Engineer: The binder covers a patch of the target, UniProt Q9W197, where a loop runs into a strand with helices on either side.

The target sequence is: RLRLQDIPALTQDHCRMRDPAEVERIINEFVIGGPERMQIVSDFDYTITKQRTEDGGAVPSSFGIFNACQSLPENFKAETDKLYHKYRPIEIDPHMPIAEKVQYMIEWWTKSGELTSGFPFDQSEIDQIASKYTHALRDRTHEFFADLQRLGIPTLVFSAGLGNSVVSVLRQANVLHPNVKVVSNFLQFRDGLLDGFQQPMIHTFNKNETVLNETSEYYDLVHTRDHIIVMGDSIGDADMASGVPASSHIMKIGFLFDHVEANMKKYMDTFDIVLVDDQTMDVPRTLLSLIEKQHKLNLE

The starting binder, a nanobody, is: EVQLVESGGGLVQPGGSLRLSCAASGFTFSPVYTIGWVRRAPGKGEELVAYIYPSSGNTWYADSVKGRFTISADISKNTAYLQMNSLRVEDTAVYYCARGNHAHWEGWSFDYWGQGTLVTVSS

Here is the predicted structure of the unmutated complex.
Amino acid sequence: RLRLQDIPALTQDHCRMRDPAEVERIINEFVIGGPERMQIVSDFDYTITKQRTEDGGAVPSSFGIFNACQSLPENFKAETDKLYHKYRPIEIDPHMPIAEKVQYMIEWWTKSGELTSGFPFDQSEIDQIASKYTHALRDRTHEFFADLQRLGIPTLVFSAGLGNSVVSVLRQANVLHPNVKVVSNFLQFRDGLLDGFQQPMIHTFNKNETVLNETSEYYDLVHTRDHIIVMGDSIGDADMASGVPASSHIMKIGFLFDHVEANMKKYMDTFDIVLVDDQTMDVPRTLLSLIEKQHKLNLE
Amino acid sequence: EVQLVESGGGLVQPGGSLRLSCAASGFTFSPVYTIGWVRRAPGKGEELVAYIYPSSGNTWYADSVKGRFTISADISKNTAYLQMNSLRVEDTAVYYCARGNHAHWEGWSFDYWGQGTLVTVSS
């Protein structure tokens, strides 16, 4: 039985926990179950990608990569910026009920789809822009995904952003192995022209079992994998695996970068592990290593 | 209906070469599809040997075959290939072609499989 004090990666100052005993309990359940009971559910933007580079440079979101494409209509960026400035304050409003926010998020994504319609677009341009950011993934992301593939752990990249950018970055970084699925908003084309996004729409507040419940095959694939690691950079990401059975063990890892002091309590109430200003995959990788190595020792 | 048909297996001596083909029908290659080769030796589990994204050309190889095997695709023929050089006795297996779909959650690693083609490396 593992003790947290014997896991150096989890005792570092930037690694915060509201309930260390609960984290310890979950880790030991993961070890008992081994890799065959594990699944990963992770956000992409600022969860797999860095929040900032070492030199302080910007890392674009998956929509940011698309918005940087040269073949977009001249006013496209200005129009999407108008939508952002209208809806982003609503999205992050601490006082508005989520049910009301949902109506505005539907409006925002619908209008974004309308802007993304009626013109030709060559997806290879996304690949050209994305190629510039394959090095902006969290440190040791390549090793993390290689370990997941080697261990046969299903990995869901669940993103309210643009799936075309997500796939392009992951593929070009050589981490999009067969065990990785991307659930996100993908561009739709009709007769060679953009036609908005494929349905169903994924927004900030429906990134959960509601979207996944629309396909029974997902549940059939993962029904024996009741040990889940969830990774995200925002409060909304914590619910990405909320539809699993109550007997499941879920470890929620939150990456906290902006307004750390102001956000610390909310993140600590939401995530089991909060990683402050951590631009690496070292904690998730440590969990995988413990699960593999200690599970093997227990079988002996 | 999605189908994958392997060909090109056979008996070869150690150090020899074979070229496997995987003819796909019922779908066309798009950026989210992969074609992989998985082998199963007698008494052993499945081993992912290599995969390719046919639309972009990105490839991956298992360490056991790096430098000896080359995966490729011809989009116009809707076909993927595995060139196997410097074959060893331990490469003896049934080789399966399989399709992955990264943008959909139907089937995790691979959702459609061929029937397999036997490769025997024997002196």

What holds them together?

Analyst: All structures and binding effects here are computed predictions rather than measurements. With the nanobody numbered sequentially, its CDR2 meets target Arg171 and the loop from Leu176 to Pro178. CDR3 hydrogen-bonds along target Val180 to Val182, and binder Trp108 lies among target Pro154, Tyr218, Leu221 and Val222.

Engineer: The first trial mutates binder Tyr51 to Met, Trp108 to Asp and Phe110 to Val. Does that affect binding at all?

Analyst: Yes, it greatly weakens predicted binding. Tyr51 loses the hydroxyl that bonds to target Leu176 and His177, Phe110 loses the ring against target Pro178, and a charge replaces Trp108 in largely nonpolar surroundings. No reliable pose emerges, and the three effects can't be separated.

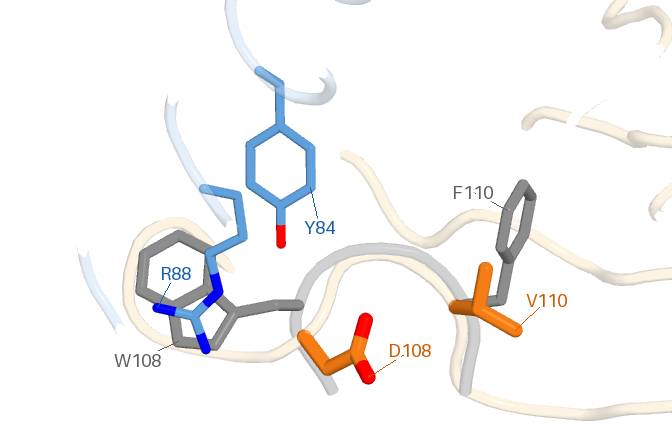
Trp108 to Asp and Phe110 to Val near target Tyr84 and Arg88, with the old binder overlaid on the new pose, old side chains gray, new ones orange and target residues blue. Dashes in these pictures mark polar contacts in a single prediction; only those that persist from model to model count as bonds in the text.

Engineer: With Tyr53 to Val and Glu106 to Gln, is the binder tighter or looser than the start?

Analyst: Far looser in the prediction, with no dependable placement. Tyr53 rests against target Arg171 and Leu176 and bonds to the latter's backbone, whereas Glu106 only grazes the target. Valine's short reach and missing hydroxyl are the likelier cause, though neither mutation is isolated.

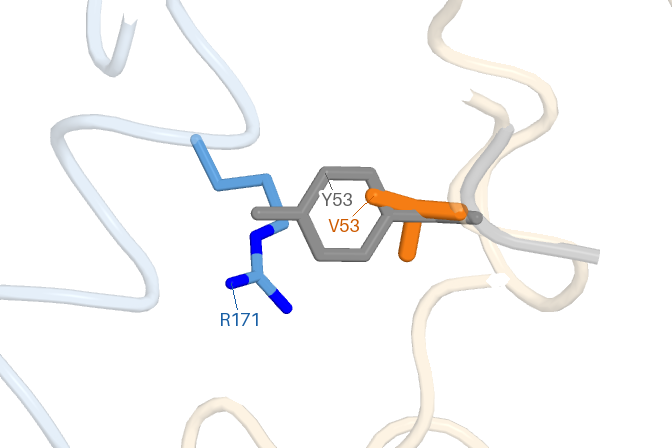
Tyr53 to Val near target Arg171, with the old binder overlaid on the new pose.

Engineer: Do His102 to Pro, Glu106 to Lys and Gly107 to Ser, all in CDR3, make a better binder?

Analyst: Yes, a better one is predicted, and it becomes the best design so far. Pro102 keeps the contact with target Leu176 and the backbone bond to Val182, but drops histidine's contacts with target Pro178 and Val180. Lys106 stays peripheral, and Ser107 retains a backbone bond to target Lys181. The contacts don't explain the gain; proline may stiffen the loop.

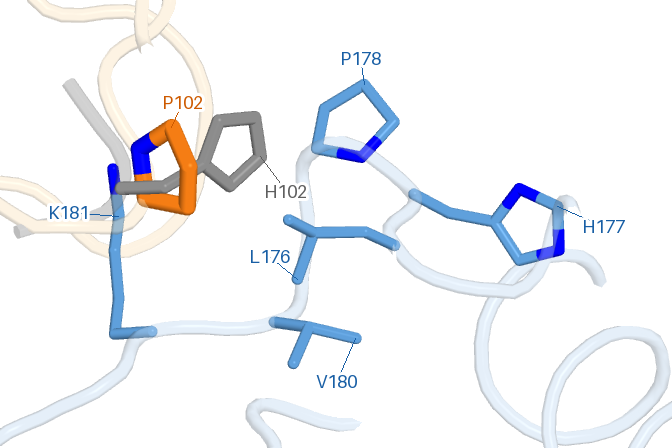
His102 to Pro beside target Leu176, Pro178 and Val180.

Engineer: How does Pro31 to Ser stack up against that design?

Analyst: Far behind in predicted binding. Pro31, in CDR1, bonds through its backbone to target Arg171, and the serine variant has no trustworthy pose. Serine could offer the same backbone bond, so proline's rigidity may be what matters.

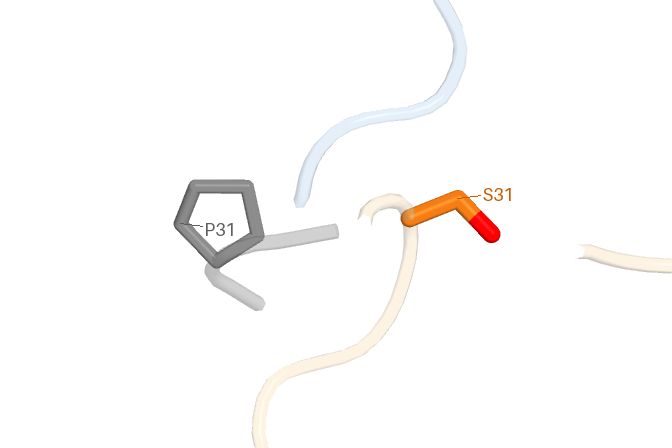
Pro31 to Ser, with the old binder overlaid on the new pose.

Engineer: Gain, loss or no change from Asn58 to Ser?

Analyst: A large predicted loss. Asn58, in CDR2, hydrogen-bonds to target Asn174, and with serine the binder's placement becomes uncertain. The shorter side chain plausibly can't span that gap.

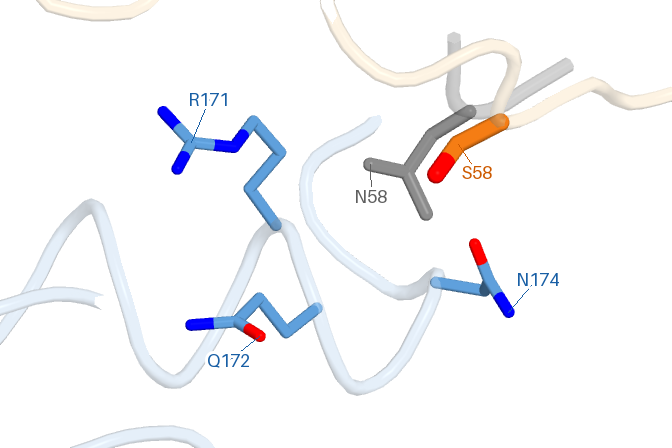
Asn58 to Ser beside target Arg171, Gln172 and Asn174.

Engineer: Where does a variant with Tyr51 to Phe, Pro102 to His and Ser107 to Gly rank?

Analyst: Far below the best design so far, as modelled, and without a credible pose. Phenylalanine keeps the ring but lacks the hydroxyl for bonding to target His177. The other mutations undo part of the earlier CDR3 change, so the hydroxyl can't take all the blame.

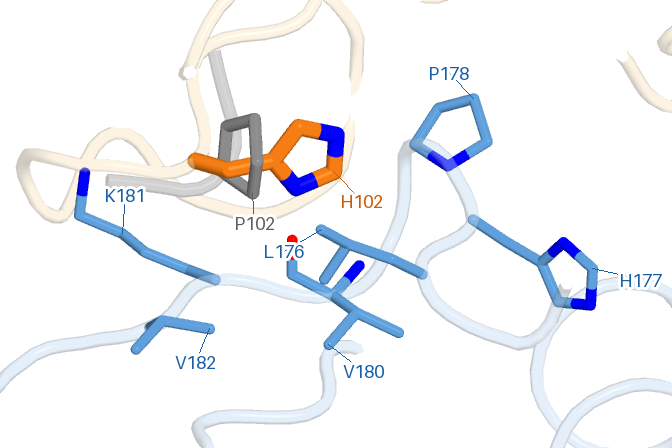
Pro102 to His beside target Leu176, Pro178 and Val182.

Engineer: Does Tyr53 to Asp alone do anything to binding?

Analyst: Yes, it is expected to weaken it severely, and no clear binding mode remains. Aspartate might seem a natural partner for target Arg171, but it probably can't replace a ring that covers both that residue and Leu176 while reaching the target backbone.

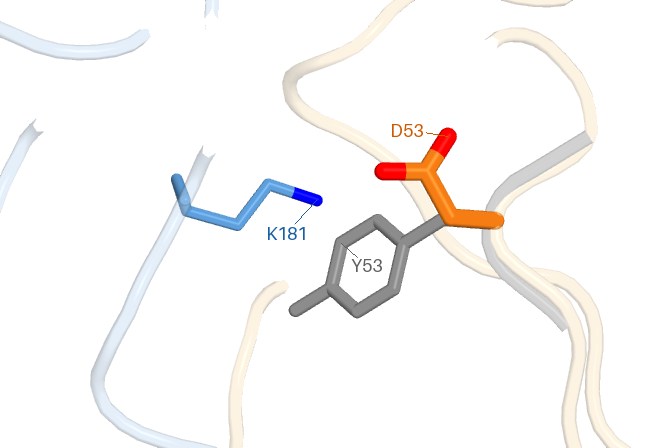
Tyr53 to Asp near target Lys181, with the old binder overlaid on the new pose.

Engineer: Tighter or looser with Tyr53 to Trp, Pro102 to His and Ser107 to Gly?

Analyst: Much looser by prediction, again with no settled pose. Tryptophan is bulkier and lacks the hydroxyl that reaches target Leu176. However, the same two CDR3 reversions appear in another poor variant, so tryptophan's own effect is unclear.

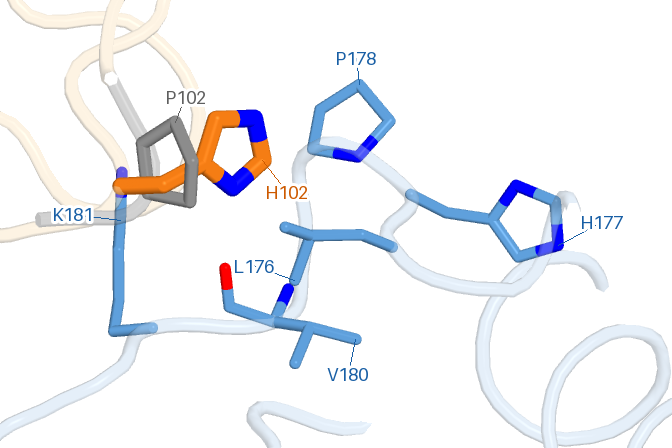
Pro102 to His beside target Leu176, His177 and Pro178.

Engineer: Does Ser109 to Gly improve the binder?

Analyst: Yes, predicted binding improves, and the mutation is carried forward. Both residues bond through the backbone to target Lys181, so the contacts offer no explanation. Glycine may let CDR3 adopt a less strained shape.

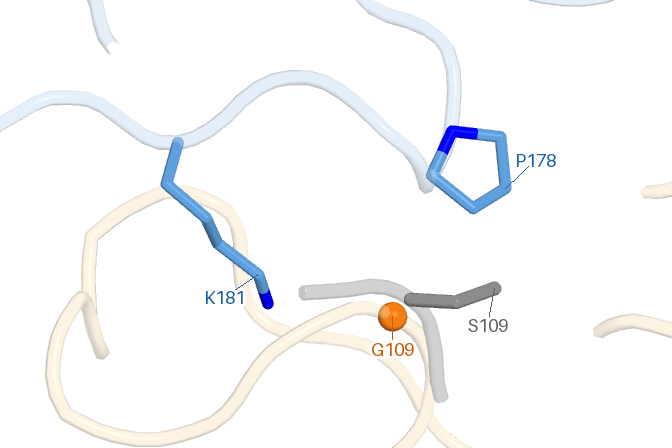
Ser109 to Gly beside target Pro178 and Lys181.

Engineer: How does Thr34 to His with Trp105 to Val compare with the best design so far?

Analyst: Roughly level in the prediction, so neither is kept. In CDR1, His34 reaches target Pro178, where threonine has no steady contact. Val105 keeps target Tyr218 but trades Val183 and Leu212 for Lys181, Ser216 and a backbone bond to Glu217. Binder Lys106 also gains a salt bridge to target Glu217. Gains and losses may cancel.

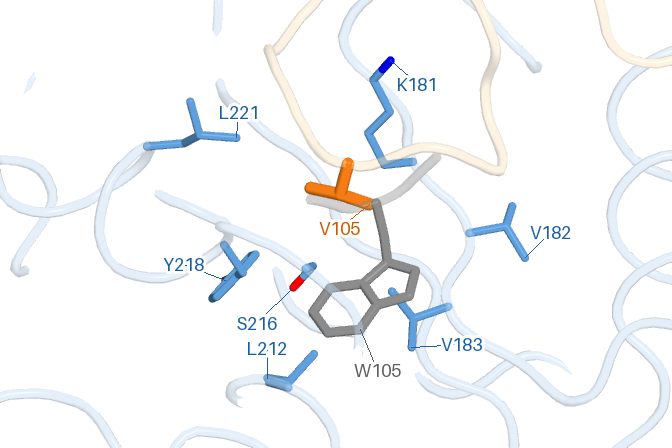
Trp105 to Val among target Lys181, Val183, Leu212, Ser216 and Tyr218.

Engineer: Is Thr34 to Tyr with Ala103 to Val a gain, a loss or neither?

Analyst: A predicted gain, and both are kept. Tyr34 lies against target Pro178 and hydrogen-bonds to Lys181. Val103 touches target Phe186 as alanine does, perhaps filling the space better. Binder Trp60 also gains a bond to target Gln149, and binder Trp108 adds target Leu156 and Val180. Either mutation, or both, could be responsible.

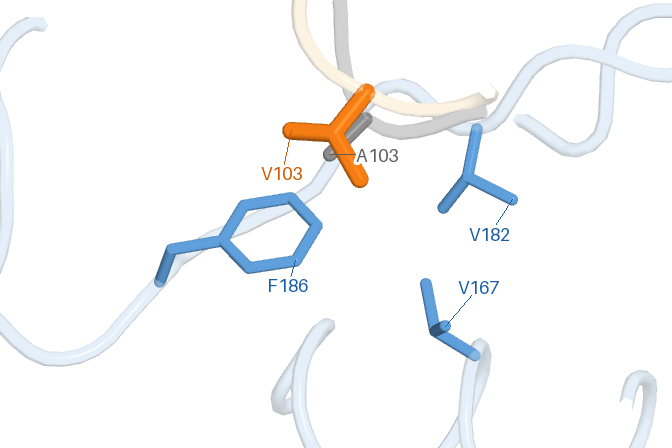
Ala103 to Val beside target Val167, Val182 and Phe186.

Engineer: How should Tyr51 to Gln with Trp105 to Asp be ranked against that?

Analyst: Far below it in computed binding. Gln51 still touches target Pro178 and bonds to the Leu176 backbone, but loses His177. Trp105 now lies against target Lys181, Tyr218 and Leu221, whereas aspartate only brushes the like-charged target Glu217. Losing aromatic surface at both sites is a plausible cause.

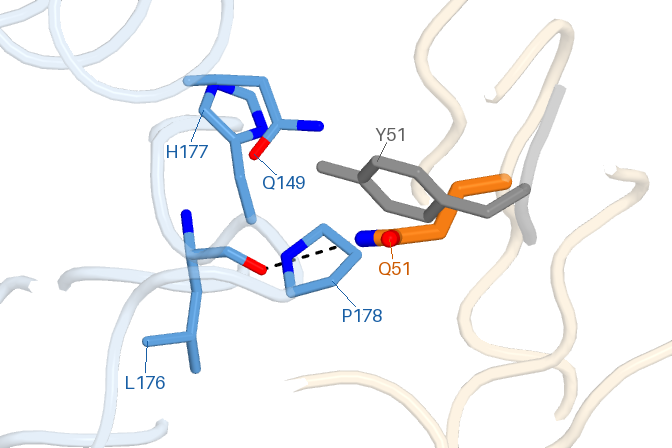
Tyr51 to Gln beside target Gln149, Leu176, His177 and Pro178.

Engineer: Do Tyr34 to Gln, His104 to Leu and Trp108 to Asp change binding?

Analyst: Yes, they weaken it in the prediction. Gln34 keeps target Pro178 and swaps the Lys181 bond for one to the Leu176 backbone. Binder position 104 makes little contact either way. Asp108 retains only target Pro154 from tryptophan's broad pocket, which makes it the leading suspect.

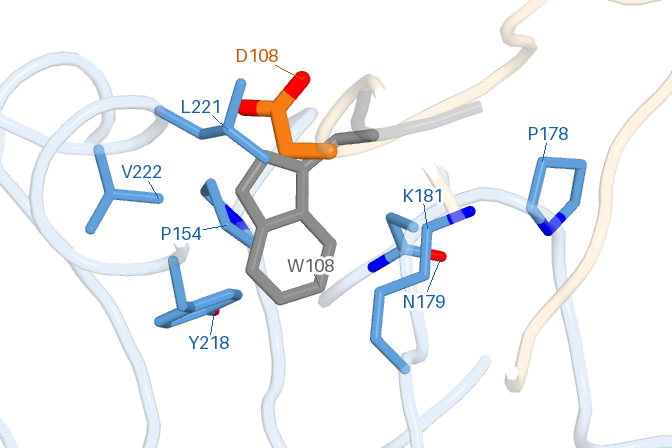
Trp108 to Asp among target Pro154, Lys181, Tyr218, Leu221 and Val222.

Engineer: With Pro31 to Tyr, Tyr53 to Leu and Ser56 to Asp, is binding tighter or looser?

Analyst: Far looser, as modelled. Tyr31 adds contacts with target Gln123, Asn164 and Val167, and Asp56 forms a salt bridge with target Arg171. But Leu53 keeps only target Arg171, losing Leu176, and binder Asn58 loses its bond to target Asn174. The new contacts apparently don't make up for disturbing these positions.

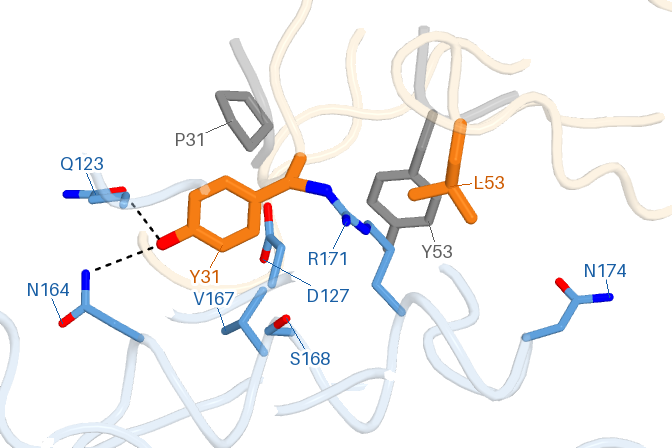
Pro31 to Tyr and Tyr53 to Leu near target Gln123, Asn164, Val167 and Arg171.

Engineer: Which design is best overall?

Analyst: The one carrying Thr34 to Tyr, His102 to Pro, Ala103 to Val, Glu106 to Lys, Gly107 to Ser and Ser109 to Gly. It is predicted to bind far better than the start, with a confidently modelled interface.

Its sequence is: EVQLVESGGGLVQPGGSLRLSCAASGFTFSPVYYIGWVRRAPGKGEELVAYIYPSSGNTWYADSVKGRFTISADISKNTAYLQMNSLRVEDTAVYYCARGNPVHWKSWGFDYWGQGTLVTVSS

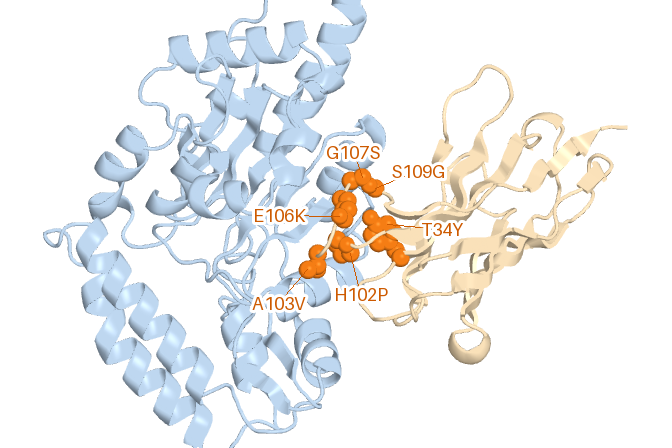
The whole final complex, with the target pale blue, the binder pale orange and side chains that differ from the start as orange spheres.

Engineer: What does this target want from a binder?

Analyst: The predictions favor aromatic side chains around the target's Leu176 to Pro178 loop: binder Tyr34, Tyr51 and Tyr53, which combine packing with hydrogen bonds, plus Phe110. They favor binder Trp108 in the pocket by target Tyr218, Pro31 beside target Arg171, and Asn58 reaching target Asn174. In CDR3 they favor Pro102 and Gly109, whose backbones bond to target Val182 and Pro178 in the final design, and a small nonpolar residue at 103 against target Phe186.

Single mutations support binder Pro31, Tyr53, Asn58 and Gly109; the rest depends on grouped mutations and contacts. The predictions disfavor putting aspartate in place of interface aromatics, shortening Asn58, or giving up these anchors for extra contacts elsewhere.